# Designing a nanobody against SpoVG

The target is septation protein SpoVG from unclassified Elusimicrobiota.

Target sequence: MEITEVRITPRPEEKLKAYVDITLDSCFVVHNIRIVKLEKGLRVFMPARKKEDGTYKEIAHPITSDFRKRLEEKILAAYETKSKEIA

Starting nanobody, numbered sequentially along the chain: QVQLQESGGGLVQAGGSLRLSCAASGNISDNYPAGWYRQAPGKERELVAGIESYGLTEYADSVKGRFTISRDNAKNTVYLQMNSLKPEDTAVYYCAVIDLSGGDPNEIKEYWGQGTQVTVSS

The predicted pose of the binder on its target:
Amino acid sequence: MEITEVRITPRPEEKLKAYVDITLDSCFVVHNIRIVKLEKGLRVFMPARKKEDGTYKEIAHPITSDFRKRLEEKILAAYETKSKEIA
Amino acid sequence: QVQLQESGGGLVQAGGSLRLSCAASGNISDNYPAGWYRQAPGKERELVAGIESYGLTEYADSVKGRFTISRDNAKNTVYLQMNSLKPEDTAVYYCAVIDLSGGDPNEIKEYWGQGTQVTVSS
């Protein structure tokens, strides 16, 4: 499974740094991935919906560690590139 | 508010095992993301093992096959089972958890333990 496109939508906020869309194998899109700044750096969160009890449930996420690593690396690299273009 | 209590550190001979525990108290949701980090003297803190809210685990290459992270939601506790310990594993080990129950990405809170020393002798 290949990550064929990463689209970064930057946000000028303290913690929420960007929304991310990814395209898989040129045929499937995942929306609402988020980049959030935490104490140890940037972290990528999968799209989730808020349940009635106030907790979150991911609606799309990696199921293998290798794919999670590749996905995160591509997203963060795209974010760095986007940040340089608009800086 | 979440408070973290780390335990299980200490002195062990090379080849030995330790199990670190990180108990979270307070109002935190089930299946919180968590991780173990370590910092040796003169080094930067590095991720050792992580567990996502959806269950997927991640390990530093240097500990793969030797360390196992797990989570017990009934006890709000995250574990790091460390086997085949090496002197290079000597460090202060920190647990970190992420509270997602706020819902808003700007309300995500990260909590850190005080650290527990692990010393592996030759």

All structures and effects described here are computed, and none is measured by experiment.

## CDR2 and the middle of CDR3

How should the nanobody's Tyr54Pro/Thr57Val/Asp104Tyr candidate rank against the baseline, here the starting design?

Result: Below it in predicted binding, with no reliable placement on the target. In the baseline, binder Tyr54 lies against target Met46, Glu58, His61 and Pro62, and binder Thr57 makes a backbone hydrogen bond to target Ser65. Asp104 has no steady partner. Proline removes a broad aromatic surface and constrains the loop, a plausible but unisolated cause.

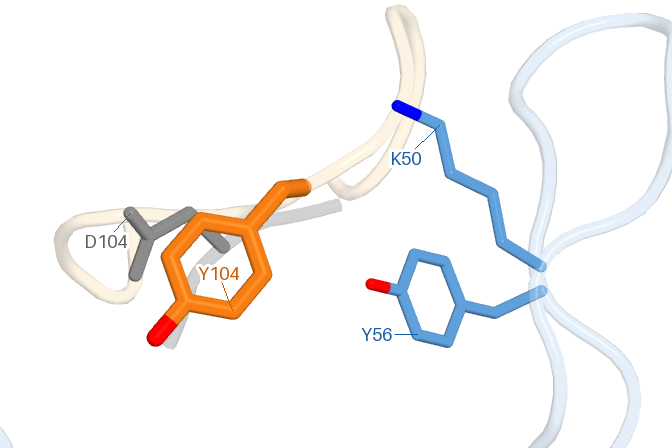
Asp104Tyr overlaid on the earlier pose near target Lys50 and Tyr56, with the old side chain gray, the new one orange and target residues blue. Throughout, dashed lines are the polar contacts of just the one model drawn; the description keeps to bonds found in a majority of the models.

What is the predicted binding outcome of Tyr32Asn/Ser101Leu?

Result: A reduction, and the complex cannot be modelled with confidence. Binder Tyr32 has no steady contact in the baseline, and Ser101 only grazes target Gly54, so the contacts do not explain the loss.

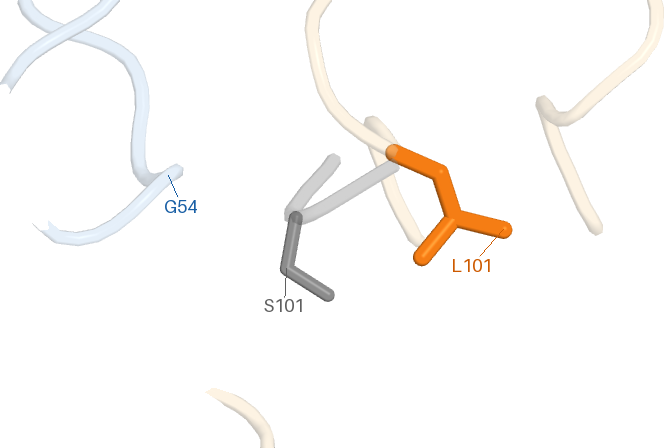
Ser101Leu overlaid on the earlier pose beside target Gly54.

Would Glu52Trp/Asn106Asp help or hurt the interaction?

Result: Help, by prediction, and this becomes the baseline. Binder Glu52 gives up salt bridges to target Arg43 and Arg68, while Trp52 rests against both arginines and target Phe45. A broad ring suits such flat cationic and aromatic groups, and binder Glu58 takes over the bridge to Arg43. Asp106 loses hydrogen bonds to target Glu13 and the Leu16 backbone and puts like charge near Glu13, making tryptophan the likelier contributor.

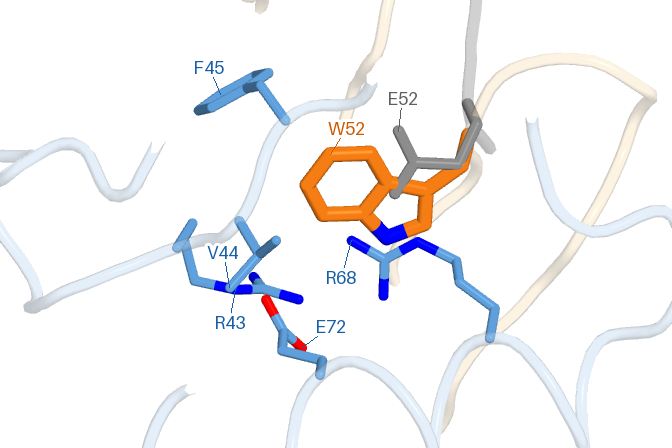
Glu52Trp among target Arg43, Phe45 and Arg68.

Does Trp52Phe/Gly103Tyr/Asp106Asn raise, lower or preserve binding?

Result: It lowers predicted binding. The smaller Phe52 keeps target Arg68 but loses Arg43 and Phe45. Tyr103 forfeits the glycine's backbone hydrogen bond to target Tyr56, and Asn106 does not recover its earlier bonds. Either the smaller ring or the lost glycine could be responsible.

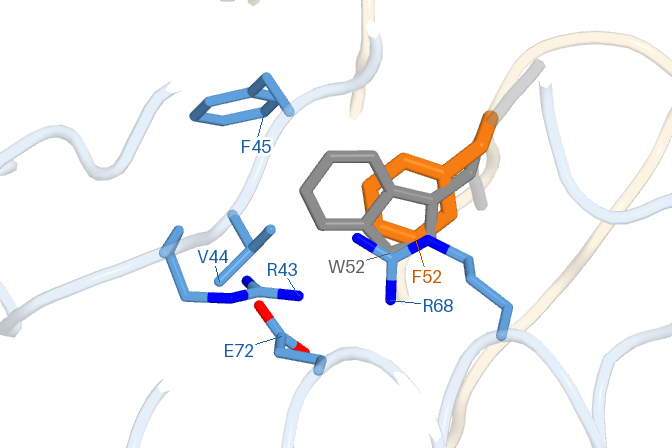
Trp52Phe beside target Arg43, Phe45 and Arg68.

## The surface around target Phe45 and Tyr56

What effect does Asp30Ser/Ile98Val/Gly102Tyr have on affinity?

Result: Predicted affinity increases, and all three changes carry forward. Where binder Gly102 only brushes target Tyr56, Tyr102 nestles against target Arg34, Ala48 and Tyr56 and hydrogen-bonds to the Met46 backbone. Ser30 gains a faint touch on target Thr55, while Val98 keeps target Leu38 but loses Phe45. The tyrosine probably contributes most, since it offers both a ring to bury and a hydroxyl to anchor it.

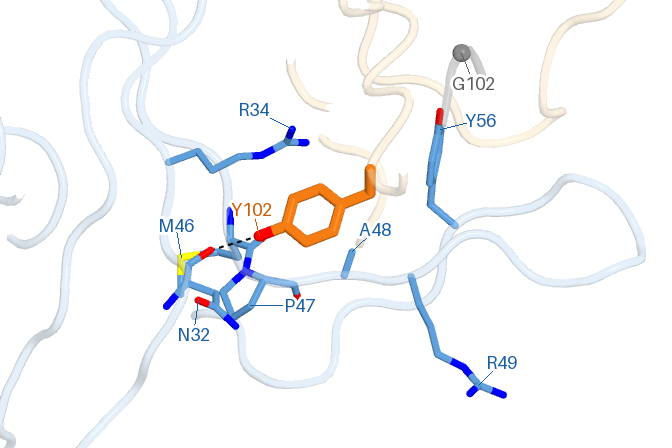
Gly102Tyr near target Arg34, Met46, Ala48 and Tyr56, with the old binder overlaid on the new pose.

Does the Pro33Leu/Ser101Leu candidate hold the target more tightly?

Result: Seemingly yes in the model, so it becomes the baseline. Binder Pro33 reaches only target Phe45, whereas the longer Leu33 also meets Arg43. Leu101 loses the serine's light touches on target Arg34 and Tyr56. Elsewhere, binder Ser30 replaces Asn31 in bonding to the Tyr56 backbone, and Trp52 leaves Arg43. The contacts point to Leu33, without isolating it.

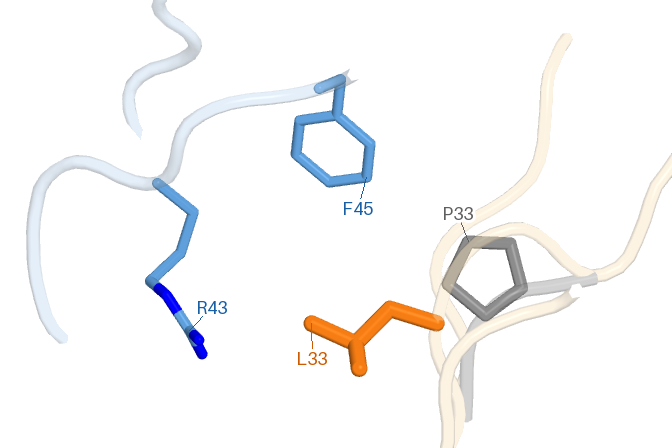
Pro33Leu beside target Arg43 and Phe45.

Where does Ser29Pro/Tyr54Val/Ile108Val rank against the baseline?

Result: Far below it in predicted binding. Of the binder tyrosine's partners, Val54 retains only target His61. Binder Ser53 also loses its hydrogen bond to target Glu58, and binder Glu58 its salt bridge to target Arg68. Pro29 drops a faint contact with target Tyr56, while Val108 still engages target Lys15 and Val36. Shrinking position 54 seems to unsettle the surrounding CDR2 contacts.

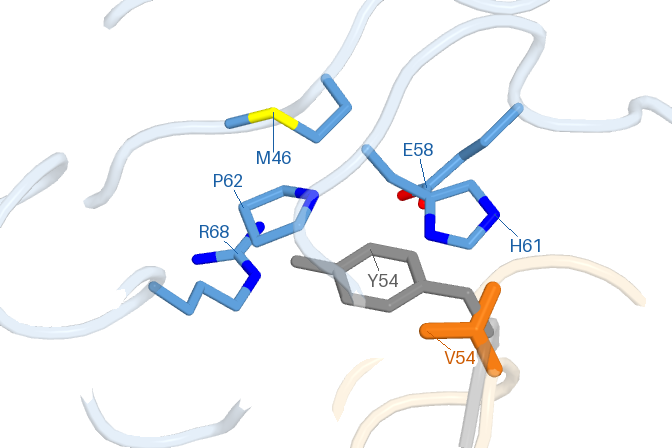
Tyr54Val near target Met46, Glu58, His61 and Pro62.

What binding outcome is expected from Leu33Tyr/Lys109Arg?

Result: No meaningful predicted shift, so the baseline stays. Binder Tyr33 keeps the leucine's contacts with target Arg43 and Phe45 and adds a hydrogen bond to Arg43. Binder Tyr54 gains one to target Arg68, but binder Glu58 loses its salt bridge there, so gains and losses may cancel. Neither residue at 109 steadily touches the target.

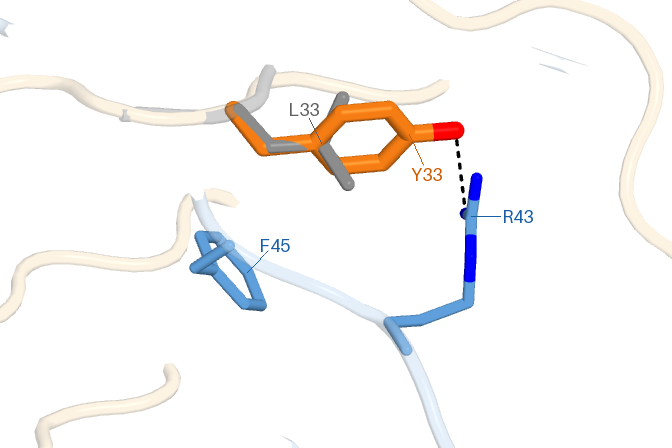
Leu33Tyr beside target Arg43 and Phe45.

Would Leu33Ile/Pro105Trp/Ile108Asp help or hurt?

Result: Hurt, and by a large predicted margin. Binder Ile33 scarcely reaches target Arg43 and Phe45. Trp105 meets target Leu16, Arg34 and Val36, but sacrifices the proline's backbone hydrogen bond to Arg34 and its contact with Tyr56. Asp108 loses both target Val36 and the backbone bond to Lys15. A carboxylate is probably a poor partner for this nonpolar patch, even with a lysine nearby.

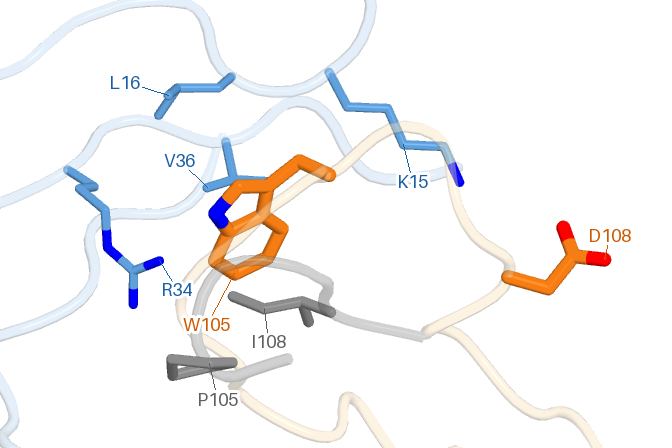
Ile108Asp and Pro105Trp near target Lys15, Leu16, Arg34 and Val36, with the old binder overlaid on the new pose.

## The face around target Pro62 and Arg68

Is Ser29Asp/Leu33Pro/Leu56Asn expected to raise, lower or preserve binding?

Result: It lowers predicted binding sharply, leaving no trustworthy model of the complex. In the baseline, binder Leu56 covers target Pro62, Ile63, Thr64 and Arg68, a surface that polar asparagine may suit poorly. The candidate also undoes Leu33 and places a charge at 29, beside target Tyr56, so the cause may be shared.

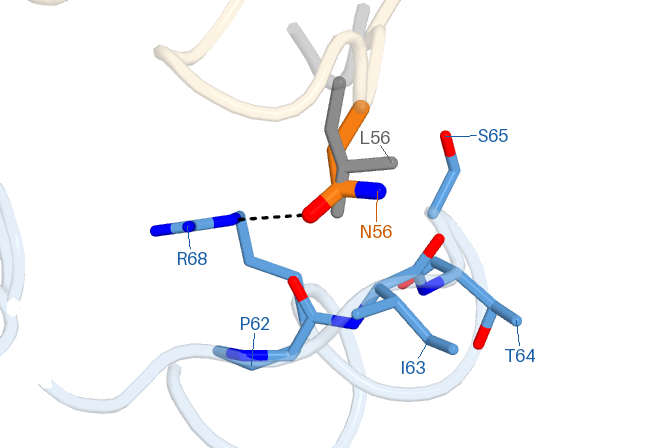
Leu56Asn near target Pro62, Ile63, Thr64 and Arg68.

How does Ser29Ile/Trp52Asp affect affinity?

Result: Predicted affinity falls steeply, and the binder's placement is uncertain. Ser29 only skims target Tyr56 in the baseline, but Trp52 lies against target Phe45 and Arg68. The starting design accommodates glutamate at 52, so negative charge alone is an unlikely explanation. Aspartate may be too short to bridge to the arginines and too small to replace the ring.

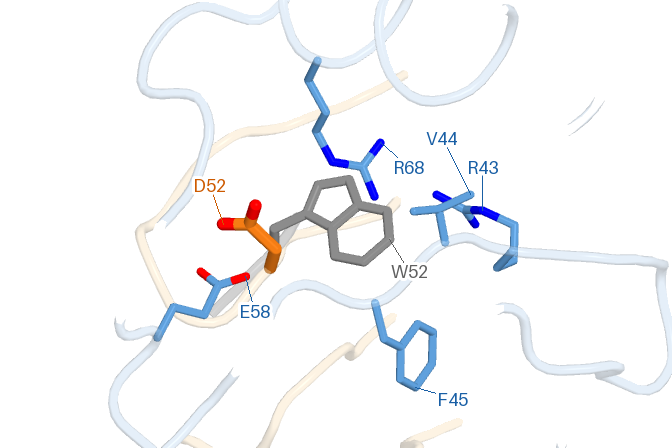
Trp52Asp near target Arg43, Phe45 and Arg68.

Does the Trp52Gln/Ser53Arg/Lys109Val candidate grip more tightly?

Result: Seemingly not; its predicted grip is far looser, and no dependable binding arrangement emerges. Binder Gln52 offers target Arg68 neither a ring nor a negative charge. Arg53 could in principle pair with target Glu58, but may be too bulky where the small serine already bonds to it. Lys109 has no steady contact to lose.

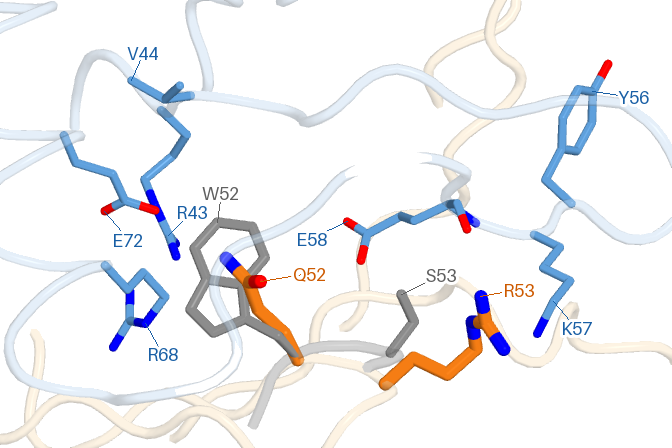
Trp52Gln and Ser53Arg near target Arg43, Tyr56, Glu58 and Arg68.

How does Tyr54Met/Ile108Asn rank against the baseline?

Result: Far below it in predicted binding, with no convincing fit to the target. Flexible methionine may not reproduce the flat surface that binder Tyr54 presents to target Met46, Glu58, His61 and Pro62. Asn108 brings a polar amide to the site where isoleucine meets target Val36. Either change could do the damage.

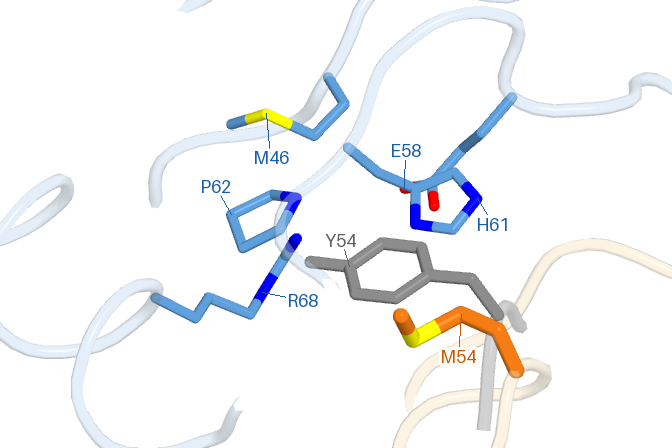
Tyr54Met near target Met46, Glu58, His61 and Pro62.

## CDR1 and CDR2 around target Glu58

What is the binding outcome of Tyr32Asp/Trp52Phe?

Result: No meaningful change is predicted, and the baseline stays. Binder Tyr32 only grazes target Phe45 and Glu58; Asp32 sits against Phe45 but brings like charge near Glu58. Phe52 again keeps only target Arg68. Position 32 may compensate for the ring's lost Phe45 contact, and the outcome shows that phenylalanine at 52 is not always costly.

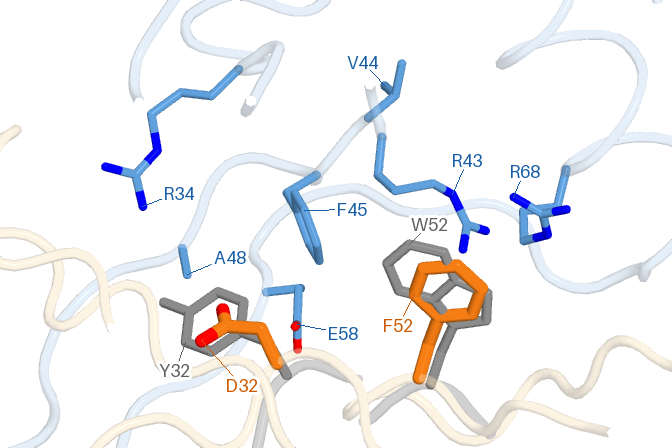
Trp52Phe and Tyr32Asp near target Phe45, Glu58 and Arg68.

Would Ser29Tyr/Tyr32Asn help or hurt the interaction?

Result: Help, with a large predicted gain, and this becomes the baseline. Binder Tyr29 turns a faint touch on target Tyr56 into side-chain packing and a backbone-to-backbone hydrogen bond. Asn32 meets target Phe45 and hydrogen-bonds to target Glu58, which its neutral amide suits better than aspartate. Binder Ser30 loses its bond to Tyr56, and Leu33 leaves Phe45. Tyr32Asn also appears in an earlier losing candidate, so its value probably depends on the surrounding residues.

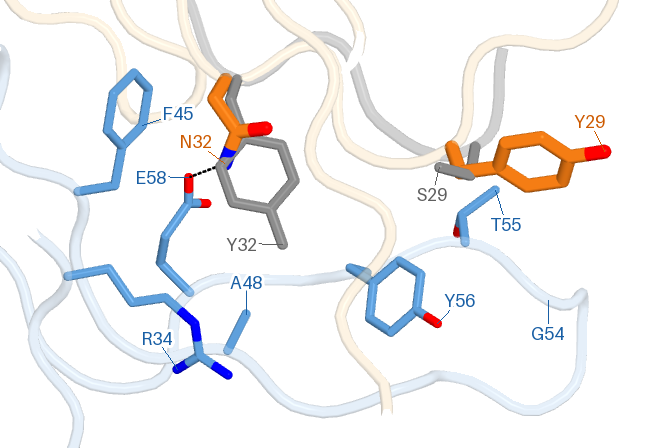
Tyr32Asn and Ser29Tyr near target Phe45, Tyr56 and Glu58.

Does Tyr54Ser/Asp106Ile raise, lower or preserve binding?

Result: It lowers predicted binding. Binder Ser54, like valine before it, keeps only target His61. Binder Asn32 and Ser53 lose their hydrogen bonds to target Glu58, and binder Glu58 its bridge to target Arg68. Ile106 touches target Leu16 and Arg34 but gives up the salt bridge that Asp106 now makes with Arg34. Both losses plausibly matter.

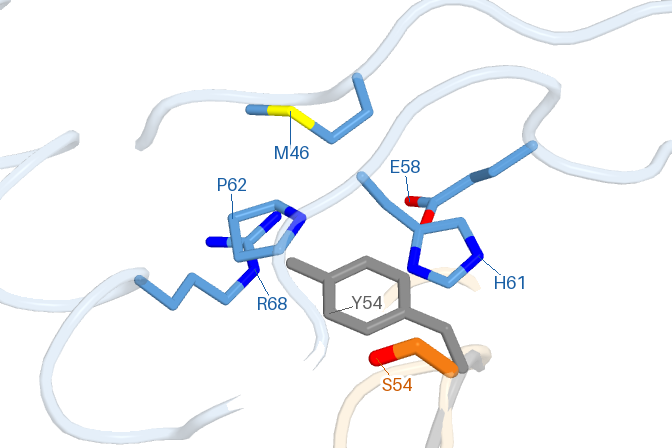
Tyr54Ser near target Met46, Glu58, His61 and Pro62.

## What SpoVG wants from a binder

The best design is the Ser29Tyr/Tyr32Asn candidate, which also carries Asp30Ser/Pro33Leu/Glu52Trp/Ile98Val/Ser101Leu/Gly102Tyr/Asn106Asp. Its interface is modelled with confidence, and its predicted binding is far better than the starting design's.

Final sequence: QVQLQESGGGLVQAGGSLRLSCAASGNIYSNNLAGWYRQAPGKERELVAGIWSYGLTEYADSVKGRFTISRDNAKNTVYLQMNSLKPEDTAVYYCAVVDLLYGDPDEIKEYWGQGTQVTVSS

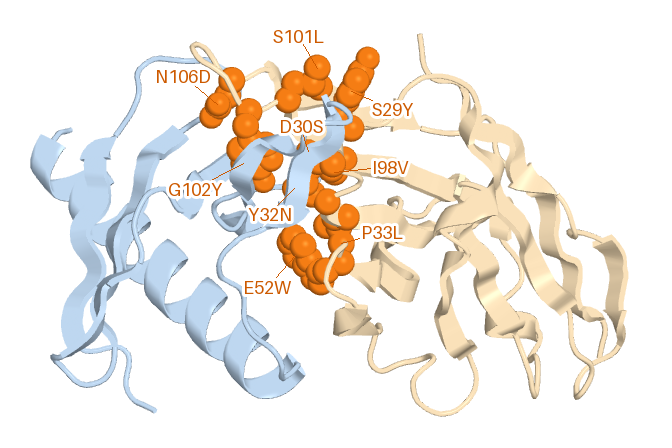
The final complex, with the target pale blue, the binder pale orange and side chains that differ from the start as orange spheres.

The predictions favor aromatic side chains on the binder, although every change here comes with others, so single positions are judged by inference. Tyr29 and Tyr102 both engage target Tyr56, and Trp52 lies against target Phe45 and Arg68, where phenylalanine is sometimes tolerated. Tyr54 spans target Met46, Glu58, His61 and Pro62, and every candidate that replaces it ranks lower.

They also favor nonpolar binder residues at the edges, with Leu56 over target Pro62 to Thr64 and Ile108 against target Leu16 and Val36. Leucine and tyrosine both serve at 33. Polar groups belong where they have partners: binder Asn32 and Ser53 with target Glu58, binder Glu58 with target Arg43 and Arg68, and binder Asp106 with target Arg34.

The predictions argue against aspartate or glutamine at binder position 52, bulk at 53 or 103, loss of the ring at 54, and polar replacements at 56 or 108.